Side-chain substitutions in a minibinder against Gem-associated protein 6

The starting design was a 70-residue minibinder modelled against human Gem-associated protein 6. Its first helix lay across a largely hydrophobic surface, while its second strand paired with a target strand.

Target sequence: MSEWMKKGPLEWQDYIYKEVRVTASEKNEYKGWVLTTDPVSANIVLVNFLEDGSMSVTGIMGHAVQTVETMNEGDHRVREKLMHLFTSGDCKAYSPEDLEERKNSLKKWLEKNHIPITEQGDAPRTLCVAGVLTIDPPYGPENCSSSNEIILSRVQDLIEGHLTASQ

Starting design: SARLRRHARPFRRLVRLLMRILRNLQRRDNVEVELDPADARAQAAWERAGGDGAEPPDAFTIRLRPRPPQ

Predicted structure:
């Protein structure tokens, strides 16, 4: 098991918005800004901005990762640019009022299922379960992060059930 | 084999995540999607085999180019 796979979702999350060099199986190397990581599989999504105005998005299987070396911590401009690519697009499909309603509806649903939820940050706020799982806007199953696979799977299933019942 | 099936779920999760990002960007930013030909062929071969017959690729890259004006 590689050093990368031995980490947990919270440690994987710490790499988001940093520029990394990923060494993968068969000595393949990838360099780019971490857009997101998958807390279930340890998969990594990297972004590169090219000089011609194009960009590339590279997905790397978590099991194939050998090392991840941080090359650049990034700055406010790069972080904003990356957030705009991923989070802003999903949030832009929802008005601030819609996001607030989705948050409150999901929070109520999870509390009904005996999962204690707190809110943190500025609007649109992140939902948090006892410091071990976070749910970011727009509050879908793909927006969950946790080091605990059992809790992660349970919460994702509950979110999917809620969304199906609400749609 | 069991090893090949073990990687199928993580791979489907990766493809799902990338497709979500792509759909969002295509809708918002008027971009064209271009797959690296080697990655596109590997993914297509894996899908034709039913996901159980071959090992999915370890990585793949999607390129997004601004759509040229007319």
């Amino acid at each position: 098991m590689s050093e990368w796979m031995k980490k947990g979702p919270l440690e994987w999350q710490d790499y988001i918005y940093k520029e990394v060099r990923v060494t993968a199986s068969e000595k393949n190397e990838y360099k780019g800004w971490v857009l997101t990581t998958d807390p279930v599989s340890a998969n990594i999504v990297l972004v590169n901005f090219l000089e011609d105005g194009s960009m590339s998005v590279t997905g790397i299987m978590g099991h194939a990762v050998q090392t991840v070396e941080t090359m650049n911590e990034g700055d406010h401009r790069v972080r904003e640019k990356l957030m705009h690519l991923f989070t802003s697009g999903d949030c832009k499909a929802y008005s601030p009022e819609d996001l607030e309603e989705r948050k409150n509806s999901l929070k109520k649903w999870l509390e009904k299922n005996h999962i204690p939820i707190t809110e943190q940050g500025d609007a649109p706020r992140t939902l948090c379960v006892a410091g071990v799982l976070t749910i970011d806007p727009p509050y879908g199953p793909e927006n969950c992060s946790s080091s605990n696979e059992i809790i992660l799977s349970r919460v994702q299933d509950l979110i999917e059930g809620h969304l199906t019942a609400s749609q | 084999s069991a090893r090949l099936r073990r990687h199928a779920r993580p791979f489907r999760r990766l493809v799902r995540l990338l497709m979500r990002i792509l759909r969002n960007l295509q809708r918002r930013d008027n971009v064209e999607v271009e797959l690296d030909p080697a990655d596109a062929r590997a993914q297509a071969a894996w899908e034709r085999a039913g996901g159980d017959g071959a090992e999915p690729p370890d990585a793949f890259t999607i390129r997004l180019r601004p759509r040229p004006p007319q």

Along the binder helix, Phe11, Leu14, Leu17, Leu18, Ile21 and Leu25 covered a patch that included target Met61, Val45, Leu35, Leu85 and Phe86. Binder residues 58, 60, 62 and 64 formed backbone hydrogen bonds with target Met61, Gly59, Val57 and Met55, respectively. All structures and binding outcomes described here were computed, not measured. Each design was made from the best one so far, called the parent, and compared with it.

1. R28F/P66Y replaced an arginine that hydrogen-bonded to the backbone of target His84 and a proline resting on target Gly53 and Ser54. Predicted binding was essentially unchanged. Phe28 lay against target Leu85 and Tyr66 against target Met55, so new hydrophobic contacts may have offset those lost. Neither substitution was kept.

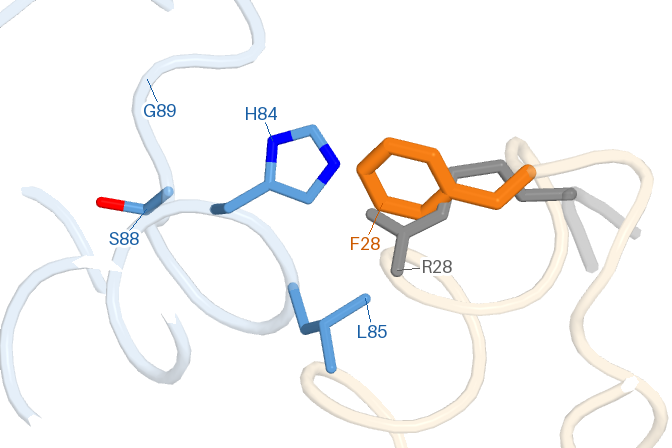
R28F near target His84, Leu85, Ser88 and Gly89, with the old side chain in gray, the new one in orange and target residues in blue. These views use one predicted model apiece and draw its polar contacts as dashes; a bond that most other predictions lack is treated as absent in the text.

2. In F11S/T61H, the original phenylalanine touched target Met61 and the threonine hydrogen-bonded to target Thr58. This design was predicted to bind far worse. Both new residues kept those partners, but binder His7 lost target His63 and binder Ile21 lost target Phe86. Serine probably shielded the methionine less well than an aromatic ring, although the histidine may have shared the blame.

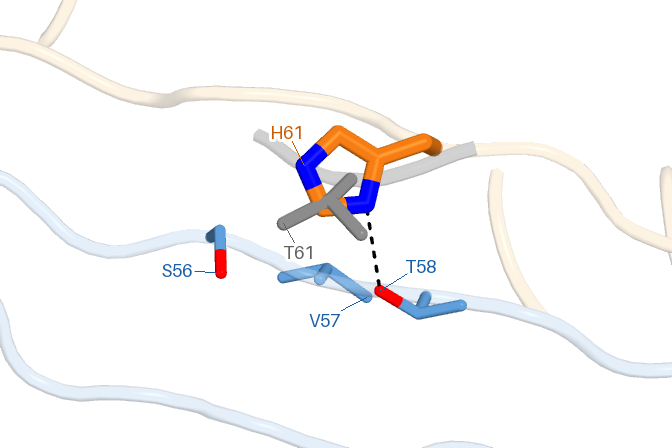
T61H beside target Ser56, Val57 and Thr58.

3. H7N/L25A altered opposite ends of the helix, where the histidine met target His63 and the leucine met target Leu85. The result was a comparable predicted binder, and the parent stayed. Asn7 preserved its contact, whereas Ala25 scarcely reached the target. Binder Ile21 exchanged target Phe86 for Leu85, perhaps compensating.

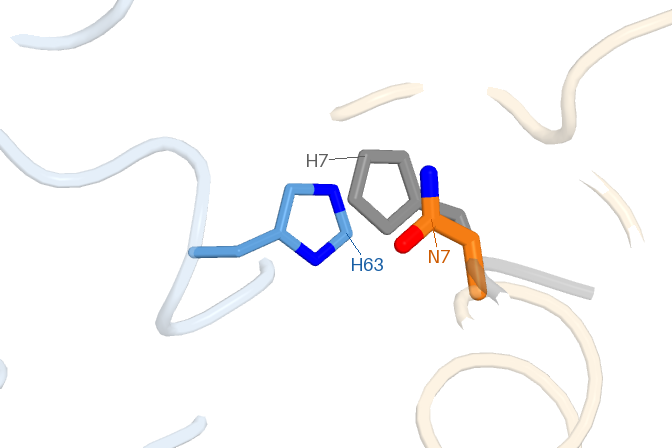
H7N beside target His63.

4. R20K/I62M changed an arginine lying against target Phe86 and Glu142 and an isoleucine paired through its backbone with target Val57. The design was predicted to bind about as well as the parent and was set aside. Lys20 formed a salt bridge with target Asp136 and a hydrogen bond with target Ser145, while Met62 added packing against target Val57. The polar contacts may have yielded little because they competed with water.

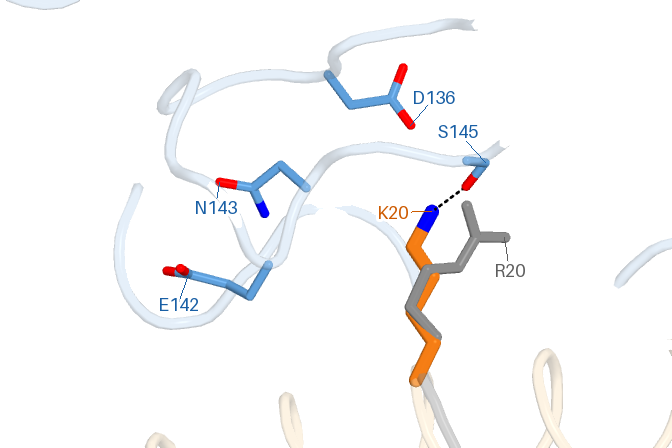
R20K near target Asp136, Glu142, Asn143 and Ser145, with the old binder overlaid on the new pose.

5. H7S/D58M replaced the histidine on target His63 and a loop aspartate that touched target Ala64 and bonded to the backbone of target Met61. It was a poorer predicted binder. Met58 kept these contacts and added target Ser25 and Asn28, but Ser7 only grazed the surface. Lost packing at position 7 may have outweighed the additions, though neither substitution was tested alone.

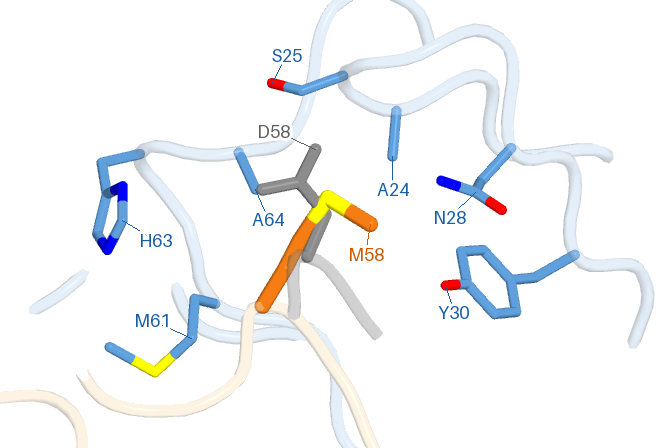
D58M among target Ser25, Asn28, Met61 and Ala64.

6. F11E/D58Y exchanged the phenylalanine on target Met61 and the aspartate beside target Ala64. The pair was predicted to bind worse. Tyr58 made broad contacts, including hydrogen bonds to target Asn28 and the backbone of target Ser25. Glu11 still touched the methionine, and placing a charge against that nonpolar side chain was a plausible cost, consistent with the polar replacement in design 2.

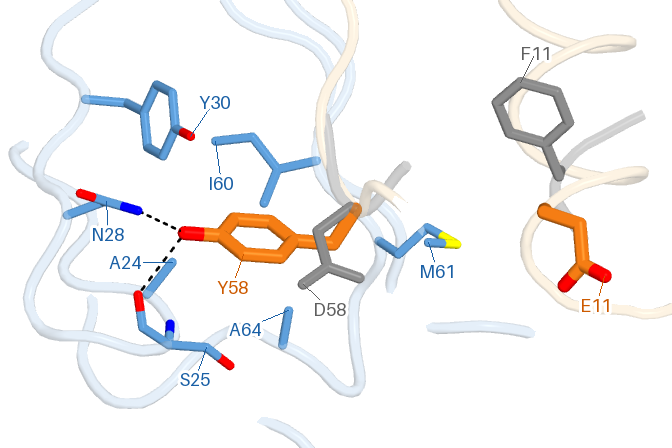
D58Y and F11E with target Ser25, Asn28, Tyr30, Met61 and Ala64.

7. F60L/R63Y lay in the binder strand, where the phenylalanine paired with the backbone of target Gly59 and the arginine only brushed target Leu50, Met55 and Ser56. This was a far better predicted binder and became the parent. Leu60 retained the backbone bond, Tyr63 settled against target Ser56, and binder Leu18 reached target Gly59. The smaller leucine may have let the helix sit closer, and tyrosine generally suits strands, but their contributions could not be separated.

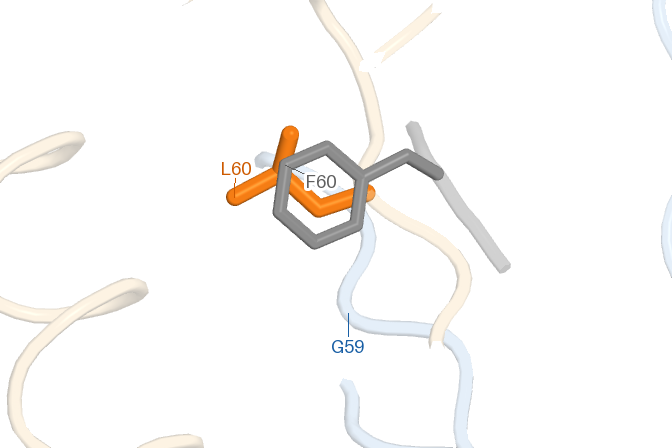
F60L beside target Gly59.

8. D29R/I62Y replaced a loop aspartate with no stable target contact and the isoleucine paired with target Val57. The design was predicted to bind better, and both substitutions were carried forward. Arg29 lightly touched target Gly53, Tyr62 kept the backbone bond, and binder Ile21 gained target Val45. These small differences did not clearly explain the gain.

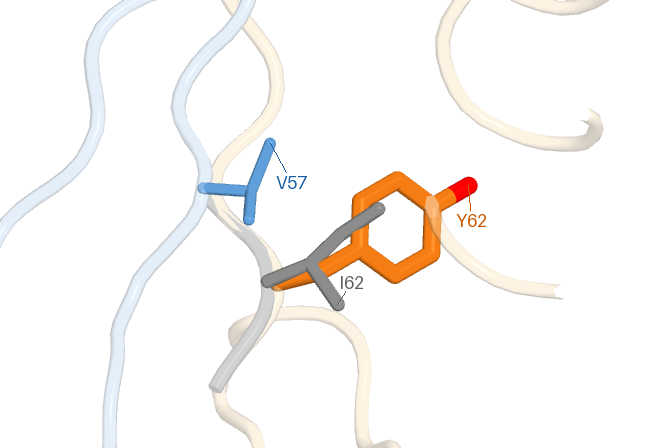
I62Y beside target Val57.

9. P10A/N24R changed a proline whose backbone hydrogen-bonded to target Asn43 and an asparagine in marginal contact with target Phe86. A far poorer predicted binder resulted. Ala10 kept the bond and added target Met61, while Arg24 met target Phe86 and Glu142. However, the pose shifted, and binder Arg28 and Asp58 lost their bonds to the backbone of target His84 and Met61, respectively. Accommodating the long arginine may have displaced the binder.

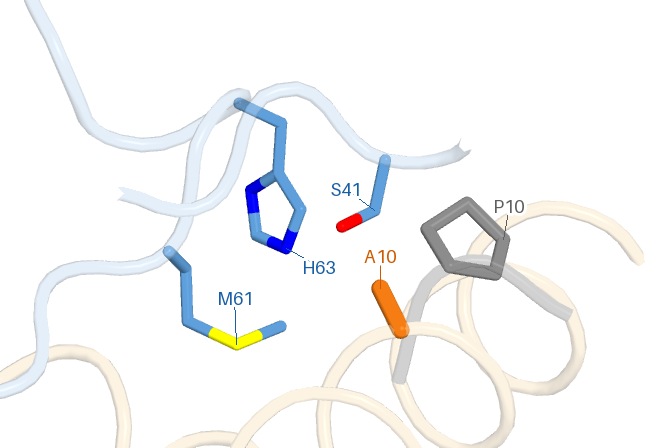
P10A near target Ser41, Met61 and His63, with the old binder overlaid on the new pose.

10. R13Y/L18F replaced an arginine that formed a salt bridge with target Asp38 and touched target Val40, together with a leucine on target Val45 and Gly59. It was predicted to bind far worse. Tyr13 retained only the valine contact, and Phe18 lay along target Val57, Thr58 and Gly59. Binder Leu17 lost target Thr36 and Val45, and binder Ile21 lost target Leu35, suggesting that the rings disturbed the seating of the helix.

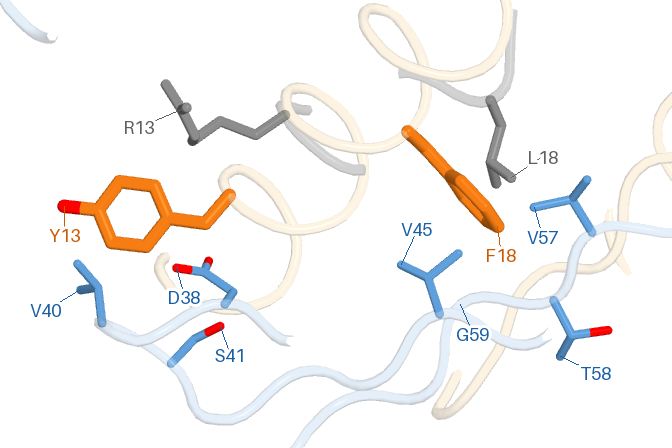
R13Y and L18F with target Asp38, Val40, Val45, Val57 and Gly59.

11. R13Y/P57I again replaced the partner of target Asp38, this time alongside a loop proline that skimmed target Met61. The design was a poorer predicted binder. Ile57 remained peripheral, while Tyr13 touched the aspartate without pairing charges. Binder Pro10 lost its bond to target Asn43, and binder Leu17 again left target Thr36 and Val45. That recurrence suggested, without proving, that the tyrosine disrupted neighbouring packing.

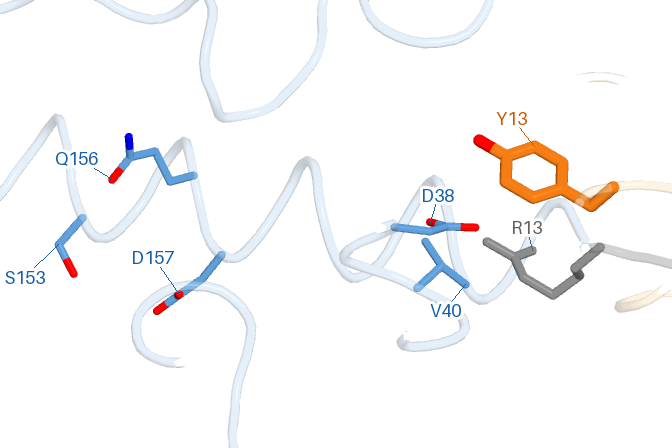
R13Y near target Asp38, Val40, Ser153, Gln156 and Asp157.

12. P10A/D58A replaced the proline bonded to target Asn43 and the aspartate contacting target Met61 and Ala64. Predicted to bind better, this design became the parent. Both backbone hydrogen bonds survived and the contact with target Ala64 disappeared, so added contacts did not explain the result. Alanine suits a helix better than proline, and removing the aspartate may have reduced the cost of shedding water. Because design 9 also contained P10A, its decline more likely arose from N24R or that combination.

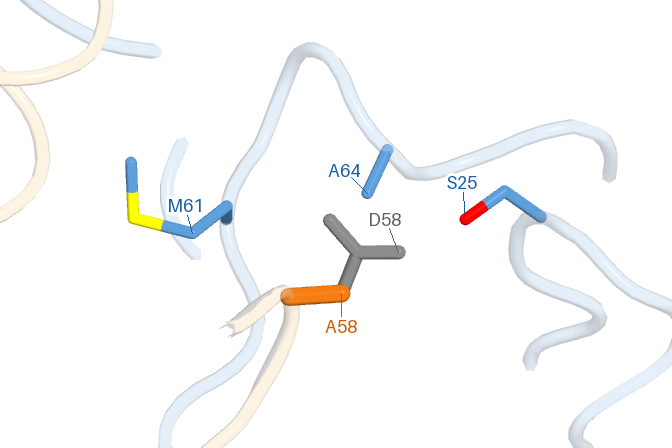
D58A near target Ser25, Met61 and Ala64, with the old binder overlaid on the new pose.

13. H7Y/L25I revisited the residues touching target His63 and Leu85. Predicted binding stayed about level, and the parent was retained. Each replacement kept its predecessor's partner, suggesting, as design 3 had, that these outer helix positions tolerated several side chains.

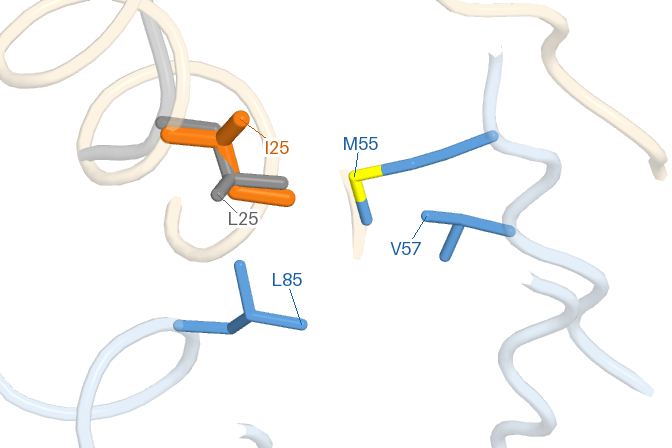
L25I near target Met55, Val57 and Leu85, with the old binder overlaid on the new pose.

14. R13E/A58Y reversed the charge facing target Asp38 and enlarged the alanine bonded to the backbone of target Met61. The design was predicted to bind about equally well and was not adopted. Glu13 lost the salt bridge and approached the like charge of target Glu149, while Tyr58 covered target Ser25, Glu26, His63 and Ala64. This packing, or a new salt bridge from binder Arg20 to target Glu149, may have compensated.

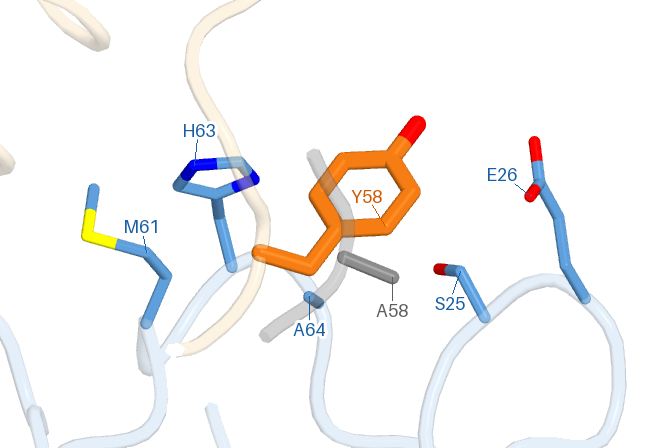
A58Y among target Ser25, Glu26, Met61, His63 and Ala64.

15. A58F/Y63W enlarged the alanine paired with target Met61 and the tyrosine on target Ser56. There was no appreciable change in predicted binding, so the parent stood. Phe58 reached target Ser25, Glu26 and Ala64, and Trp63 added target Leu50, while binder Arg65 lost target Ser54. Extra aromatic surface here apparently offered little net benefit.

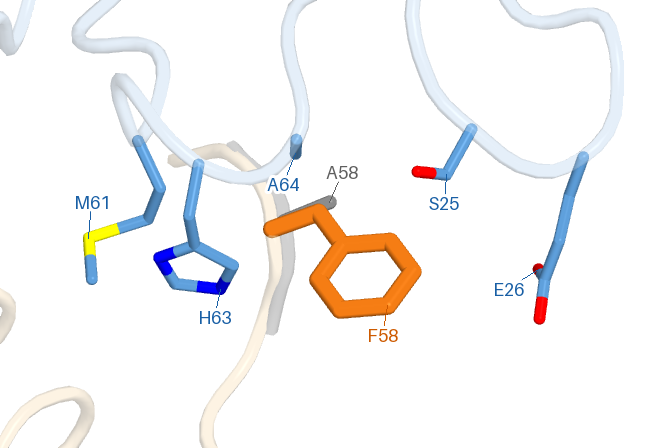
A58F among target Ser25, Glu26, Met61, His63 and Ala64.

The best of the series was design 12, which carried P10A/D29R/D58A/F60L/I62Y/R63Y. It was predicted to bind far better than the starting design, and its interface was modelled with confidence.

Final design: SARLRRHARAFRRLVRLLMRILRNLQRRRNVEVELDPADARAQAAWERAGGDGAEPPAALTYYLRPRPPQ

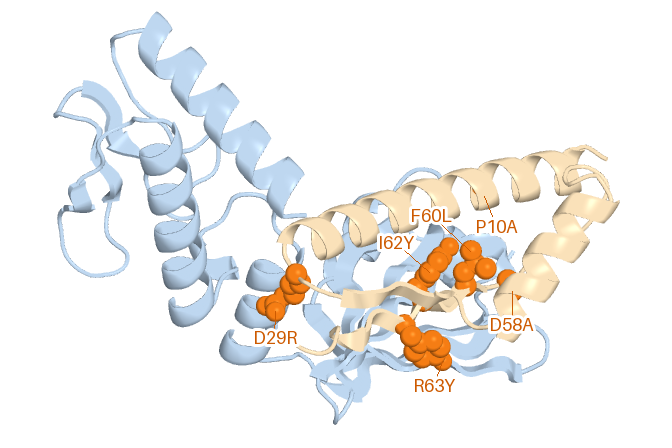
The final complex, with the target in pale blue, the binder in pale orange and side chains differing from the start as orange spheres.

Overall, the predictions favoured a binder that paired its backbone with target Met55 to Met61 and laid a hydrophobic helix alongside. Binder Phe11 and Leu14 covered target Met61, while binder Leu17, Leu18 and Ile21 supplied aliphatic packing around target Val45. Binder Arg13 complemented target Asp38, although that salt bridge was dispensable in one combination. The preferred binder substitutions emerged in pairs: Leu60 with Tyr63, Tyr62 with Arg29, and Ala10 with Ala58. Binder positions 7 and 25 accepted some variety, and designs with aromatic residues at 58 did no better than the one with alanine. The predictions disfavoured combinations containing a polar residue at binder position 11, Ser7, Tyr13, Phe18 or Arg24, suggesting that keeping the helix seated mattered more than adding contacts at the edges.